Side-chain edits in a nanobody against a DUF2922 protein

The target is a DUF2922 domain-containing protein from Bacillaceae, or possibly one domain of it.

Target sequence: MAKVLELNFQAQDGTANVSIRNPKEPIDPVQVKAAMEQIIAANVLYSTKGELTGVIGARIIDRNTQEIEL

Starting nanobody, numbered sequentially along the chain: QVQLQESGGGLVQPGGSLTLSCAASGYTESIISMGWFRQAPGKENEGVAAIRWYTGSTTYADSVKGRFTISRDNAKDTVYLRMNSLKPEDTAIYYCASLTDLGVDDRYDLYWGQGTQVTVSS

Here is the predicted structure of the unmutated complex.
């Protein structure tokens, strides 16, 4: 089971969506927002849309599949 | 997928120097930047330094400017953090991170290493 934590940032020339695979649980919204603000403040992640300038949002993607025998 | 392996941590005296390295392996052709974060006990993660893969431009936290240098090995997918004039306040677990461009509409993957401990103590 692979969960993905998607972080959606405002950037200078658009937006940037940064995925973290297999994030450590439990996922605390306060800690997620704090981490996103640190990523922006440190200017350590560069996107093709320029520098990250703000937090738009975050979501967890939890994809489950079930095979259907034919 | 990218795997990151940090090395070079240890115990040093104040004023001393260390060089950390981070080797990336796996699907590394899509890496667009690599950098270092650190976490001291009881504190939040702090970005330390980053290098943009294709331009070579660098960024540093104000607290380490002039003391730390990030560099990249041209022949390898490896970055280094040269840390000089170390202070007790630099004591932390240092994590390497990489950002890959998925080539699809502003989407990126972020990978983290396991961390390497740096302790600055007399």
């Amino acid at each position: 089971m692979a969960k993905v934590l998607e972080l959606n940032f405002q950037a200078q020339d658009g937006t940037a969506n940064v995925s973290i695979r297999n994030p450590k649980e439990p996922i605390d919204p306060v800690q997620v927002k704090a981490a996103m603000e640190q990523i922006i403040a440190a200017n350590v992640l560069y996107s093709t849309k320029g520098e990250l300038t703000g937090v738009i949002g975050a979501r967890i993607i939890d994809r489950n599949t079930q095979e259907i025998e034919l | 997928q990218v795997q990151l392996q940090e090395s070079g941590g240890g115990l040093v005296q104040p004023g001393g120097s260390l060089t950390l390295s981070c080797a990336a392996s796996g699907y590394t052709e899509s890496i667009i930047s690599m950098g270092w974060f650190r976490q001291a006990p009881g504190k939040e993660n702090e970005g330390v330094a980053a290098i943009r893969w294709y331009t070579g431009s660098t960024t540093y936290a104000d607290s380490v400017k002039g003391r730390f240098t990030i560099s990249r090995d041209n022949a390898k997918d490896t970055v280094y953090l040269r840390m000089n004039s170390l202070k007790p306040e630099d004591t932390a677990i240092y994590y390497c991170a990489s950002l890959t461009d998925l080539g699809v509409d502003d989407r990126y993957d972020l990978y983290w290493g396991q961390g390497t401990q740096v302790t600055v103590s007399s």

All structures, and all judgments of whether an edit strengthens, weakens or maintains binding, come from computation rather than measurement.

The first step changes Y to L at position 108, in the binder's CDR3. Predicted affinity decreases, and the starting design remains the parent sequence, the best so far and the basis for the next edit. Binder Y108 rests against target A16, V18 and S47, hydrogen-bonds to target T48, and pairs its backbone with target N17 and S19. The leucine variant has no reliable modelled pose, so its contacts are unknown. Leucine is hydrophobic but shorter and branched, and it probably cannot cover the surface that a flat ring does.

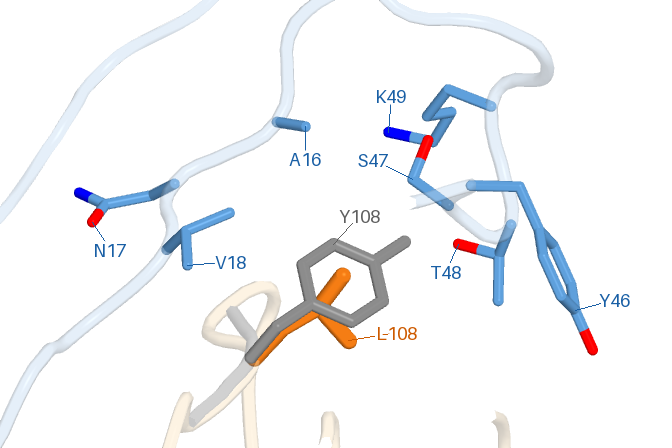
The Y to L edit at position 108, with the old side chain in gray, the new one in orange, and target residues including A16, V18, S47 and T48 in blue. Only one of the repeated predictions is pictured each time, with dashes for its possible hydrogen bonds; some don't hold up in repeat predictions, and the text doesn't count them.

The next step combines S to A at position 33, in CDR1, with Y to F at position 111, in CDR3. Predicted affinity is about the same, and neither edit is kept. Binder S33 only grazes target Y46, as binder Y111 does target R21. Without their hydroxyls, A33 packs against target V44 and F111 against R21. The pose shifts: binder I32, R52 and Y95 gain contacts, while binder F37 leaves target I39 and V44 and binder A50 also leaves V44. The gains and losses appear to cancel.

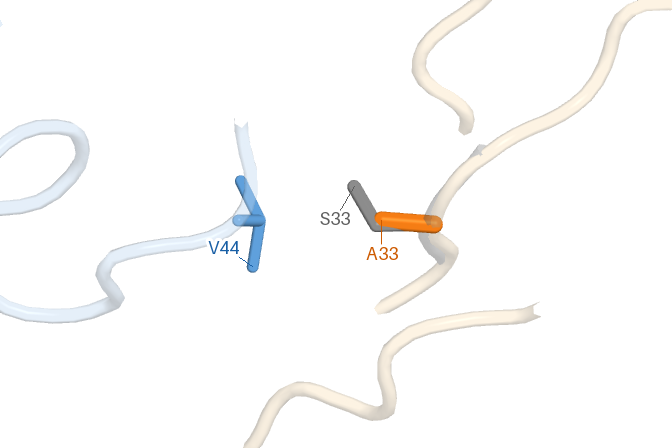
The S to A edit at position 33 beside target V44, with the old binder laid onto the new pose.

Changing Y to F at position 108 together with D to Q at position 109 leaves predicted affinity essentially unchanged, and the parent sequence stands. Binder F108 lacks the hydrogen bonds to target T48, but it lies against target A16, S47 and T48 and preserves the backbone pairing. Binder Q109 trades a salt bridge with target R21 for packing against R21 and S19 and a hydrogen bond to the S19 backbone. Set beside the leucine result, this suggests that the ring at 108 matters more than its hydroxyl, although Q109 could be compensating for a loss.

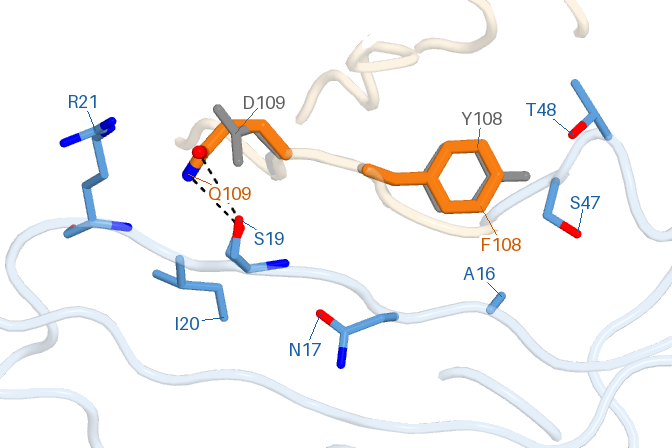
The Y to F edit at position 108 and D to Q at position 109, with target A16, S19, R21, S47 and T48.

With S to R at position 33, predicted affinity is far lower, and the edit is discarded. The small serine sits just within reach of target Y46, whereas the arginine variant cannot be placed on the target with confidence. A plausible reason is that this part of CDR1 has too little room for a long, charged side chain.

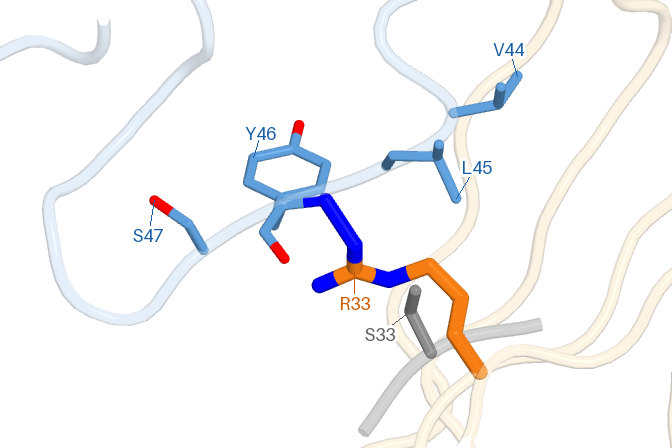
The S to R edit at position 33, near target V44, L45, Y46 and S47.

An edit of L to N at position 110, in CDR3, sharply decreases predicted affinity and is not kept. Binder L110 sits in a hydrophobic patch formed by target V18, I20 and L45, while its backbone hydrogen-bonds to that of target S19. No dependable pose emerges for the variant. Asparagine is close to leucine in size, so the likely problem is polarity: its amide would have to give up water without finding partners among these nonpolar side chains.

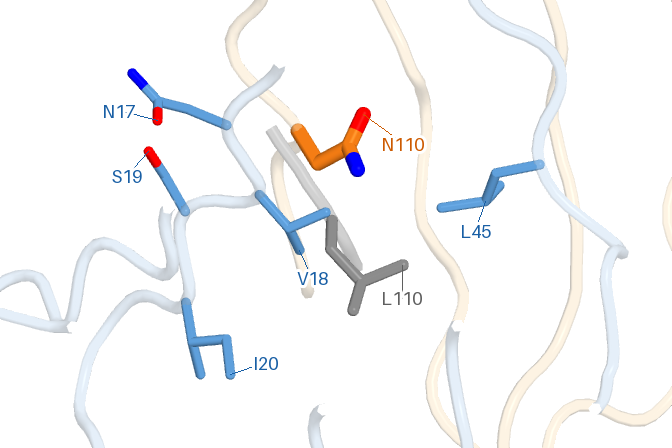
The L to N edit at position 110, with target V18, S19, I20 and L45.

The following step pairs R to P at position 107 with Y to R at position 108. Predicted affinity is much lower, so the parent sequence is retained. Binder R107 forms a salt bridge with target E6, though it also lies near the like charge of target R59, and binder Y108 pairs with the target strand. The variant's binding mode is uncertain. Proline may constrain the backbone beside that pairing, and arginine removes the aromatic ring, but the two effects cannot be separated.

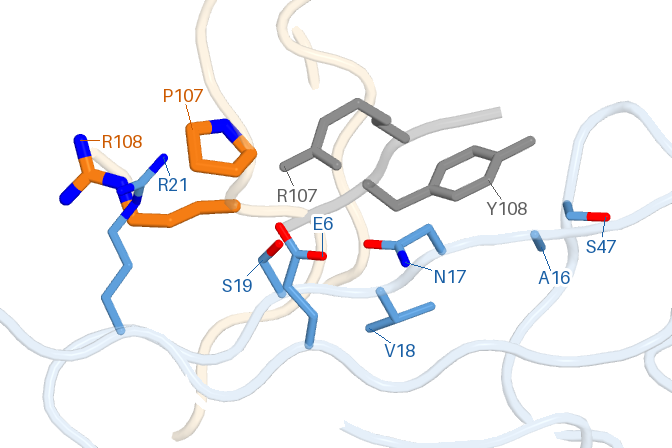
The R to P edit at position 107 and Y to R at position 108, laid onto the earlier design's pose near target E6, A16, N17, V18 and S47.

In CDR2, T to K at position 59 increases predicted affinity, and this variant becomes the parent sequence. The threonine hydrogen-bonds to the backbone of target N43. The longer lysine lies along target N43 and Y46 and forms a salt bridge with target E51, so both its hydrocarbon stem and its charged tip seem suited to this loop. Elsewhere, binder I32 meets target S47, binder S33 hydrogen-bonds to the target Y46 backbone, and binder N45 hydrogen-bonds to target Q38, while binder F37 loses target I39 and V44. These adjustments may share in the gain.

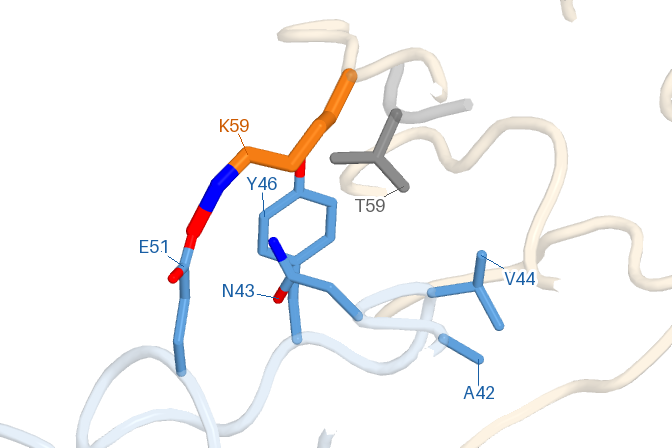
The T to K edit at position 59, with target N43, Y46 and E51.

S to R at position 33 is then tried on the new parent sequence. Predicted affinity again decreases steeply, and serine stays. Binder S33 now touches target Y46 and hydrogen-bonds to its backbone, while the arginine variant yields no trustworthy complex. The same outcome in both backgrounds supports the idea that space here is limited.

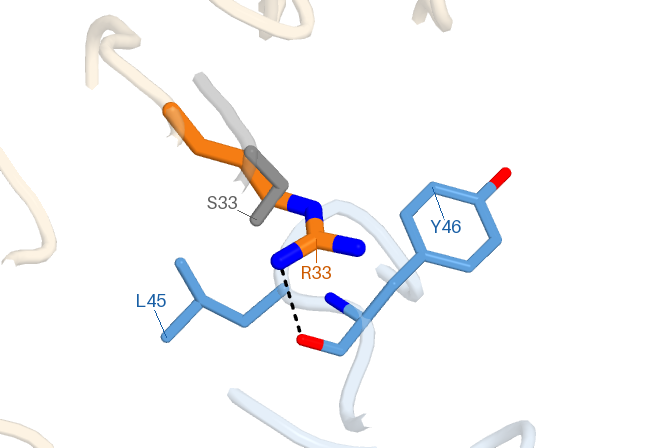
The S to R edit at position 33, beside target L45 and Y46.

When R to F at position 52 accompanies Y to L at position 108, predicted affinity is far lower, and both edits are dropped. In the parent sequence, R52 of CDR2 leans on target Y46, and binder Y108 spans the target's strand and its loop at S47 and T48. The variant is too poorly defined to show what replaces these contacts. Leucine at 108 is already unfavorable alone in the starting design, so the share owed to phenylalanine is unclear.

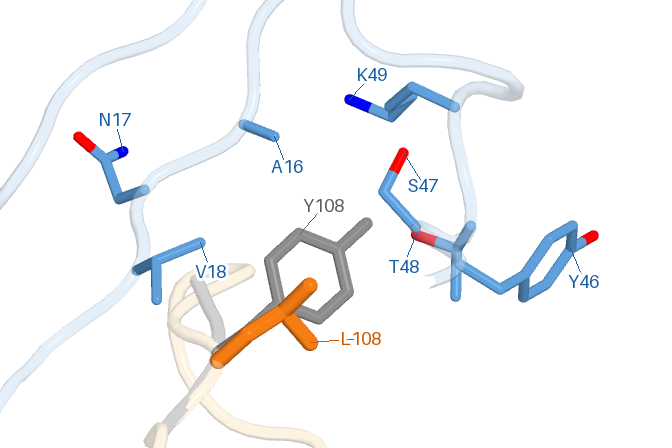
The Y to L edit at position 108, with target A16, N17, V18, S47 and T48.

The next edit is S to N at position 33. Predicted affinity is higher, and asparagine is carried forward. Like serine, binder N33 packs against target Y46 and hydrogen-bonds to its backbone. The only other difference is that binder L99 loses contact with target S47, so the contacts do not explain the gain. A compact amide may make the hydrogen bond with better geometry while still fitting where arginine seems not to.

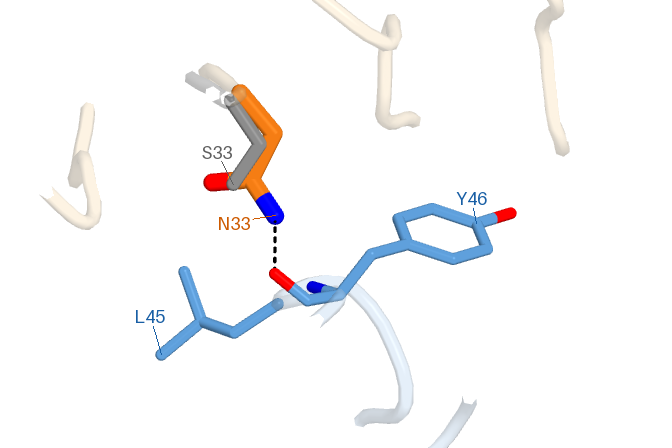
The S to N edit at position 33, beside target L45 and Y46.

Changing T to A at position 100 has no appreciable effect on predicted affinity, and the parent sequence keeps threonine. Although the position lies in CDR3, neither residue makes a lasting contact with the target, which fits the indifference to losing a hydroxyl and a methyl group.

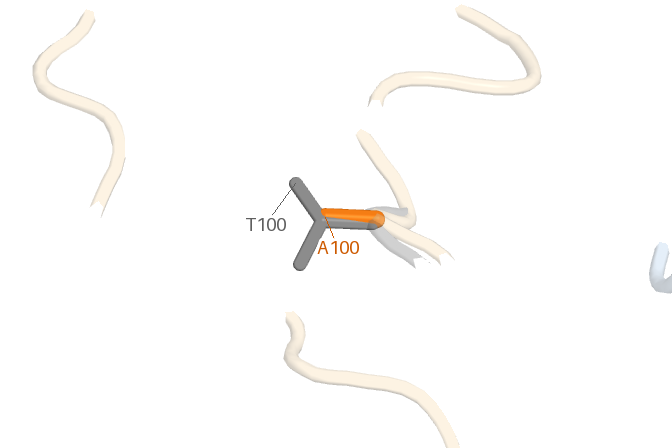
The T to A edit at position 100, with no target residue close enough to be drawn.

Another CDR3 step joins D to G at position 106 with R to Y at position 107. Predicted affinity increases, and both edits enter the parent sequence. Binder G106 retains the backbone hydrogen bond with target N17 but gives up the aspartate's contact with target K49, which now forms a salt bridge with binder D105. Binder Y107 rests on target N17, giving up both the arginine's salt bridge to target E6 and its closeness to the positive target R59. Binder Y108 also slips away from target V18. Relief of repulsion, new packing and the new salt bridge could each contribute, and neither edit can be credited alone.

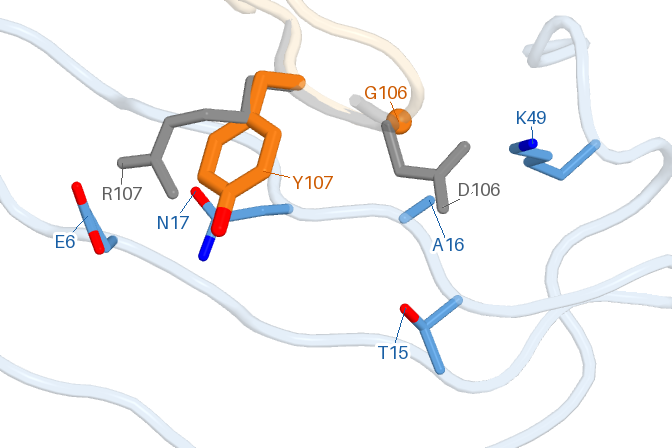
The D to G edit at position 106 and R to Y at position 107, with target E6, N17 and K49.

L to Q at position 99 and L to H at position 110 together bring a large decrease in predicted affinity and are rejected. Both binder leucines contact target V18 and L45, and L110 also reaches target I20. With polar residues in their place, the model finds no convincing arrangement. As with asparagine at 110, the result suggests that this patch needs nonpolar partners, though it does not isolate the role of position 99.

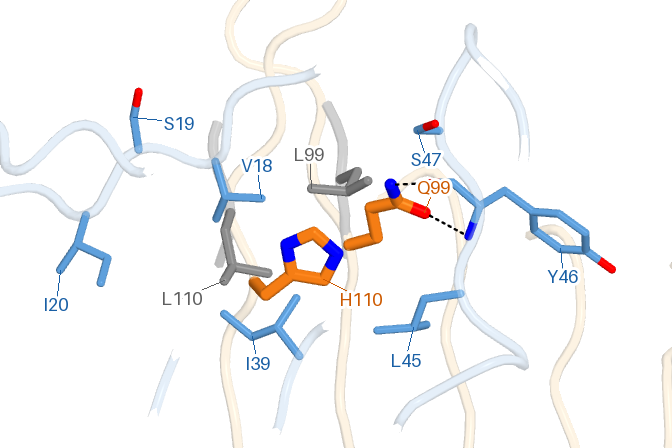
The L to Q edit at position 99 and L to H at position 110, around target V18, I20 and L45.

After M to T at position 34, in CDR1, predicted affinity is higher, and the edit is adopted. The methionine has no persistent contact with the target, and the threonine only brushes target V44. So little contact does not account for the result. The smaller side chain may act indirectly, perhaps by altering how the neighboring binder N33 is presented.

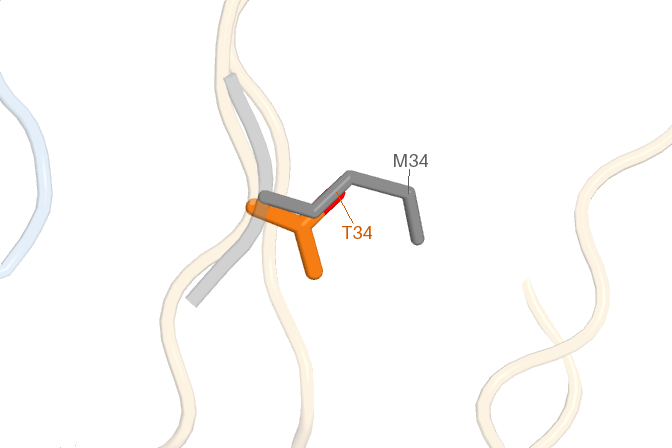
The M to T edit at position 34, with no target residue near enough to appear.

Combining R to D at position 52 with L to Y at position 99 makes predicted affinity much lower, and neither edit is retained. Binder D52 still touches target Y46 but loses the hydrogen bond that the R52 backbone makes to it. Binder Y99 keeps the leucine's contacts with target V18 and L45 and adds Y46, and binder D105 gains a hydrogen bond to target T48. However, binder L110 loses target I20 and L45, and binder A50 loses Y46. The bulkier tyrosine may push L110 off its patch, although the charge reversal at 52 could also be responsible.

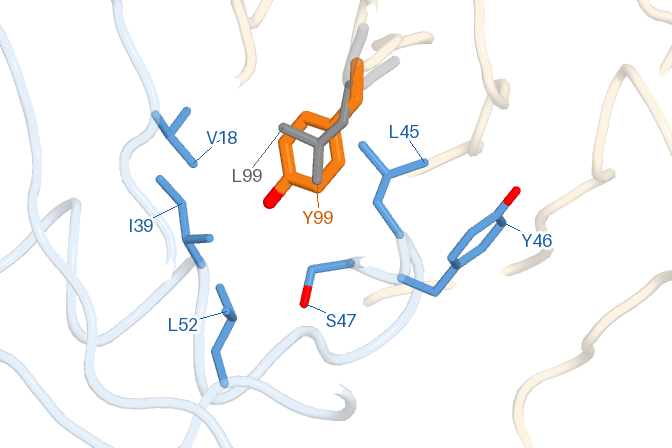
The L to Y edit at position 99, with target V18, L45, Y46 and S47.

With S to G at position 57, in CDR2, predicted affinity holds about level, and the parent sequence is unchanged. The serine makes only glancing contact with target Y46, and the glycine has no consistent contact at all. This side chain appears to contribute little at the rim of the interface.

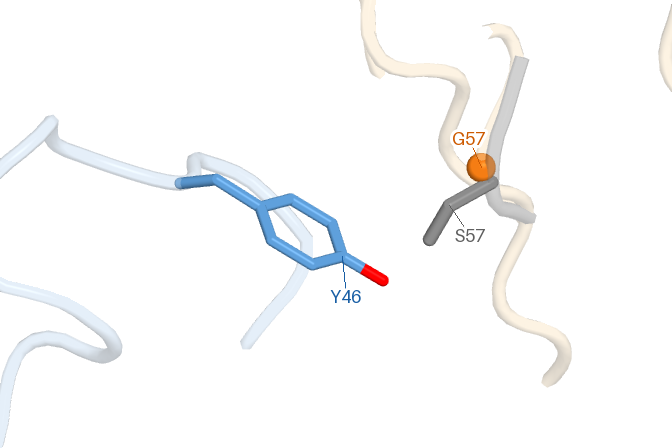
The S to G edit at position 57, near target Y46.

An edit of L to M at position 110 decreases predicted affinity, so leucine stays. Binder M110 preserves the backbone pairing with target S19 and the contacts with target V18, I20 and L45, and it even reaches target I39. Meanwhile, binder W112 loses target I20 and binder A50 loses target Y46. The longer, more flexible chain may fit less snugly and disturb the surrounding packing. The penalty is milder than for asparagine, consistent with a site that needs hydrophobicity first and a particular shape second.

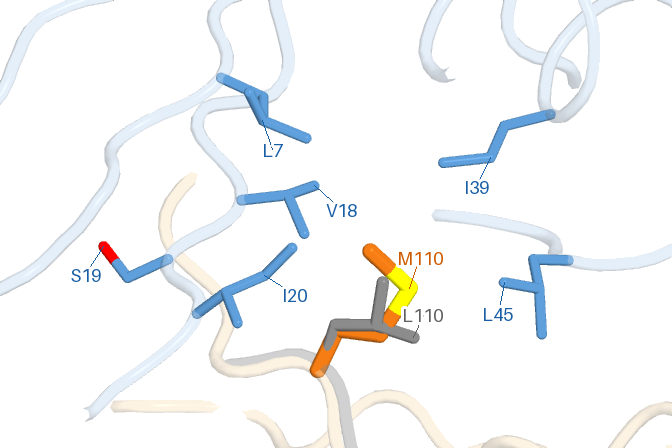
The L to M edit at position 110, with target V18, S19, I20, I39 and L45.

The best design overall carries N33, T34, K59, G106 and Y107. Its predicted affinity is far higher than that of the starting nanobody, and its interface is modelled with confidence.

Final sequence: QVQLQESGGGLVQPGGSLTLSCAASGYTESIINTGWFRQAPGKENEGVAAIRWYTGSTKYADSVKGRFTISRDNAKDTVYLRMNSLKPEDTAIYYCASLTDLGVDGYYDLYWGQGTQVTVSS

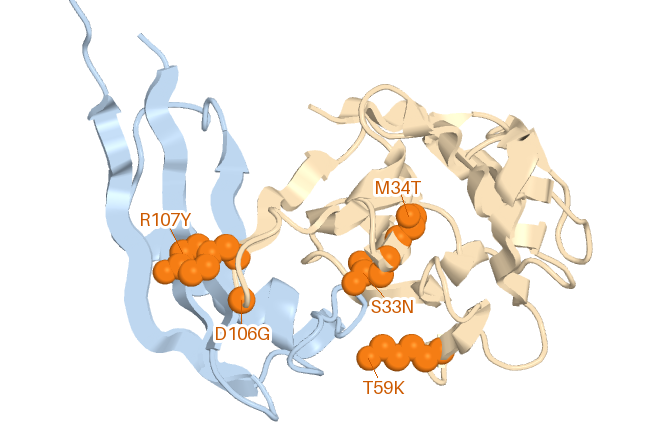
The whole final complex, with the target in pale blue, the binder in pale orange, and the side chains that differ from the start as orange spheres.

Against this target, the predictions favor a CDR3 that pairs its backbone with target N17 and S19 through binder positions 106, 108 and 110. They favor an aromatic ring at 108, between the target's strand and its loop at S47 and T48, and leucines at 110 and probably 99 to cover the hydrophobic patch of target V18, I20 and L45. Binder G106 and Y107 are favored as a pair. Binder D105 and D109 complement target K49 and R21, although the salt bridge from 109 appears replaceable.

Along the target loop around Y46, the predictions favor a compact hydrogen-bonding residue at binder position 33, with asparagine the best of those tried, and a lysine at 59 that reaches target E51. Binder R52 adds contact with Y46, and threonine is preferred to methionine at 34 for reasons that remain unclear, while positions 57 and 100 tolerate smaller side chains. The predictions argue against arginine at 33, a nonaromatic residue at 108, polar residues or methionine at 110, and the combination of aspartate at 52 with tyrosine at 99.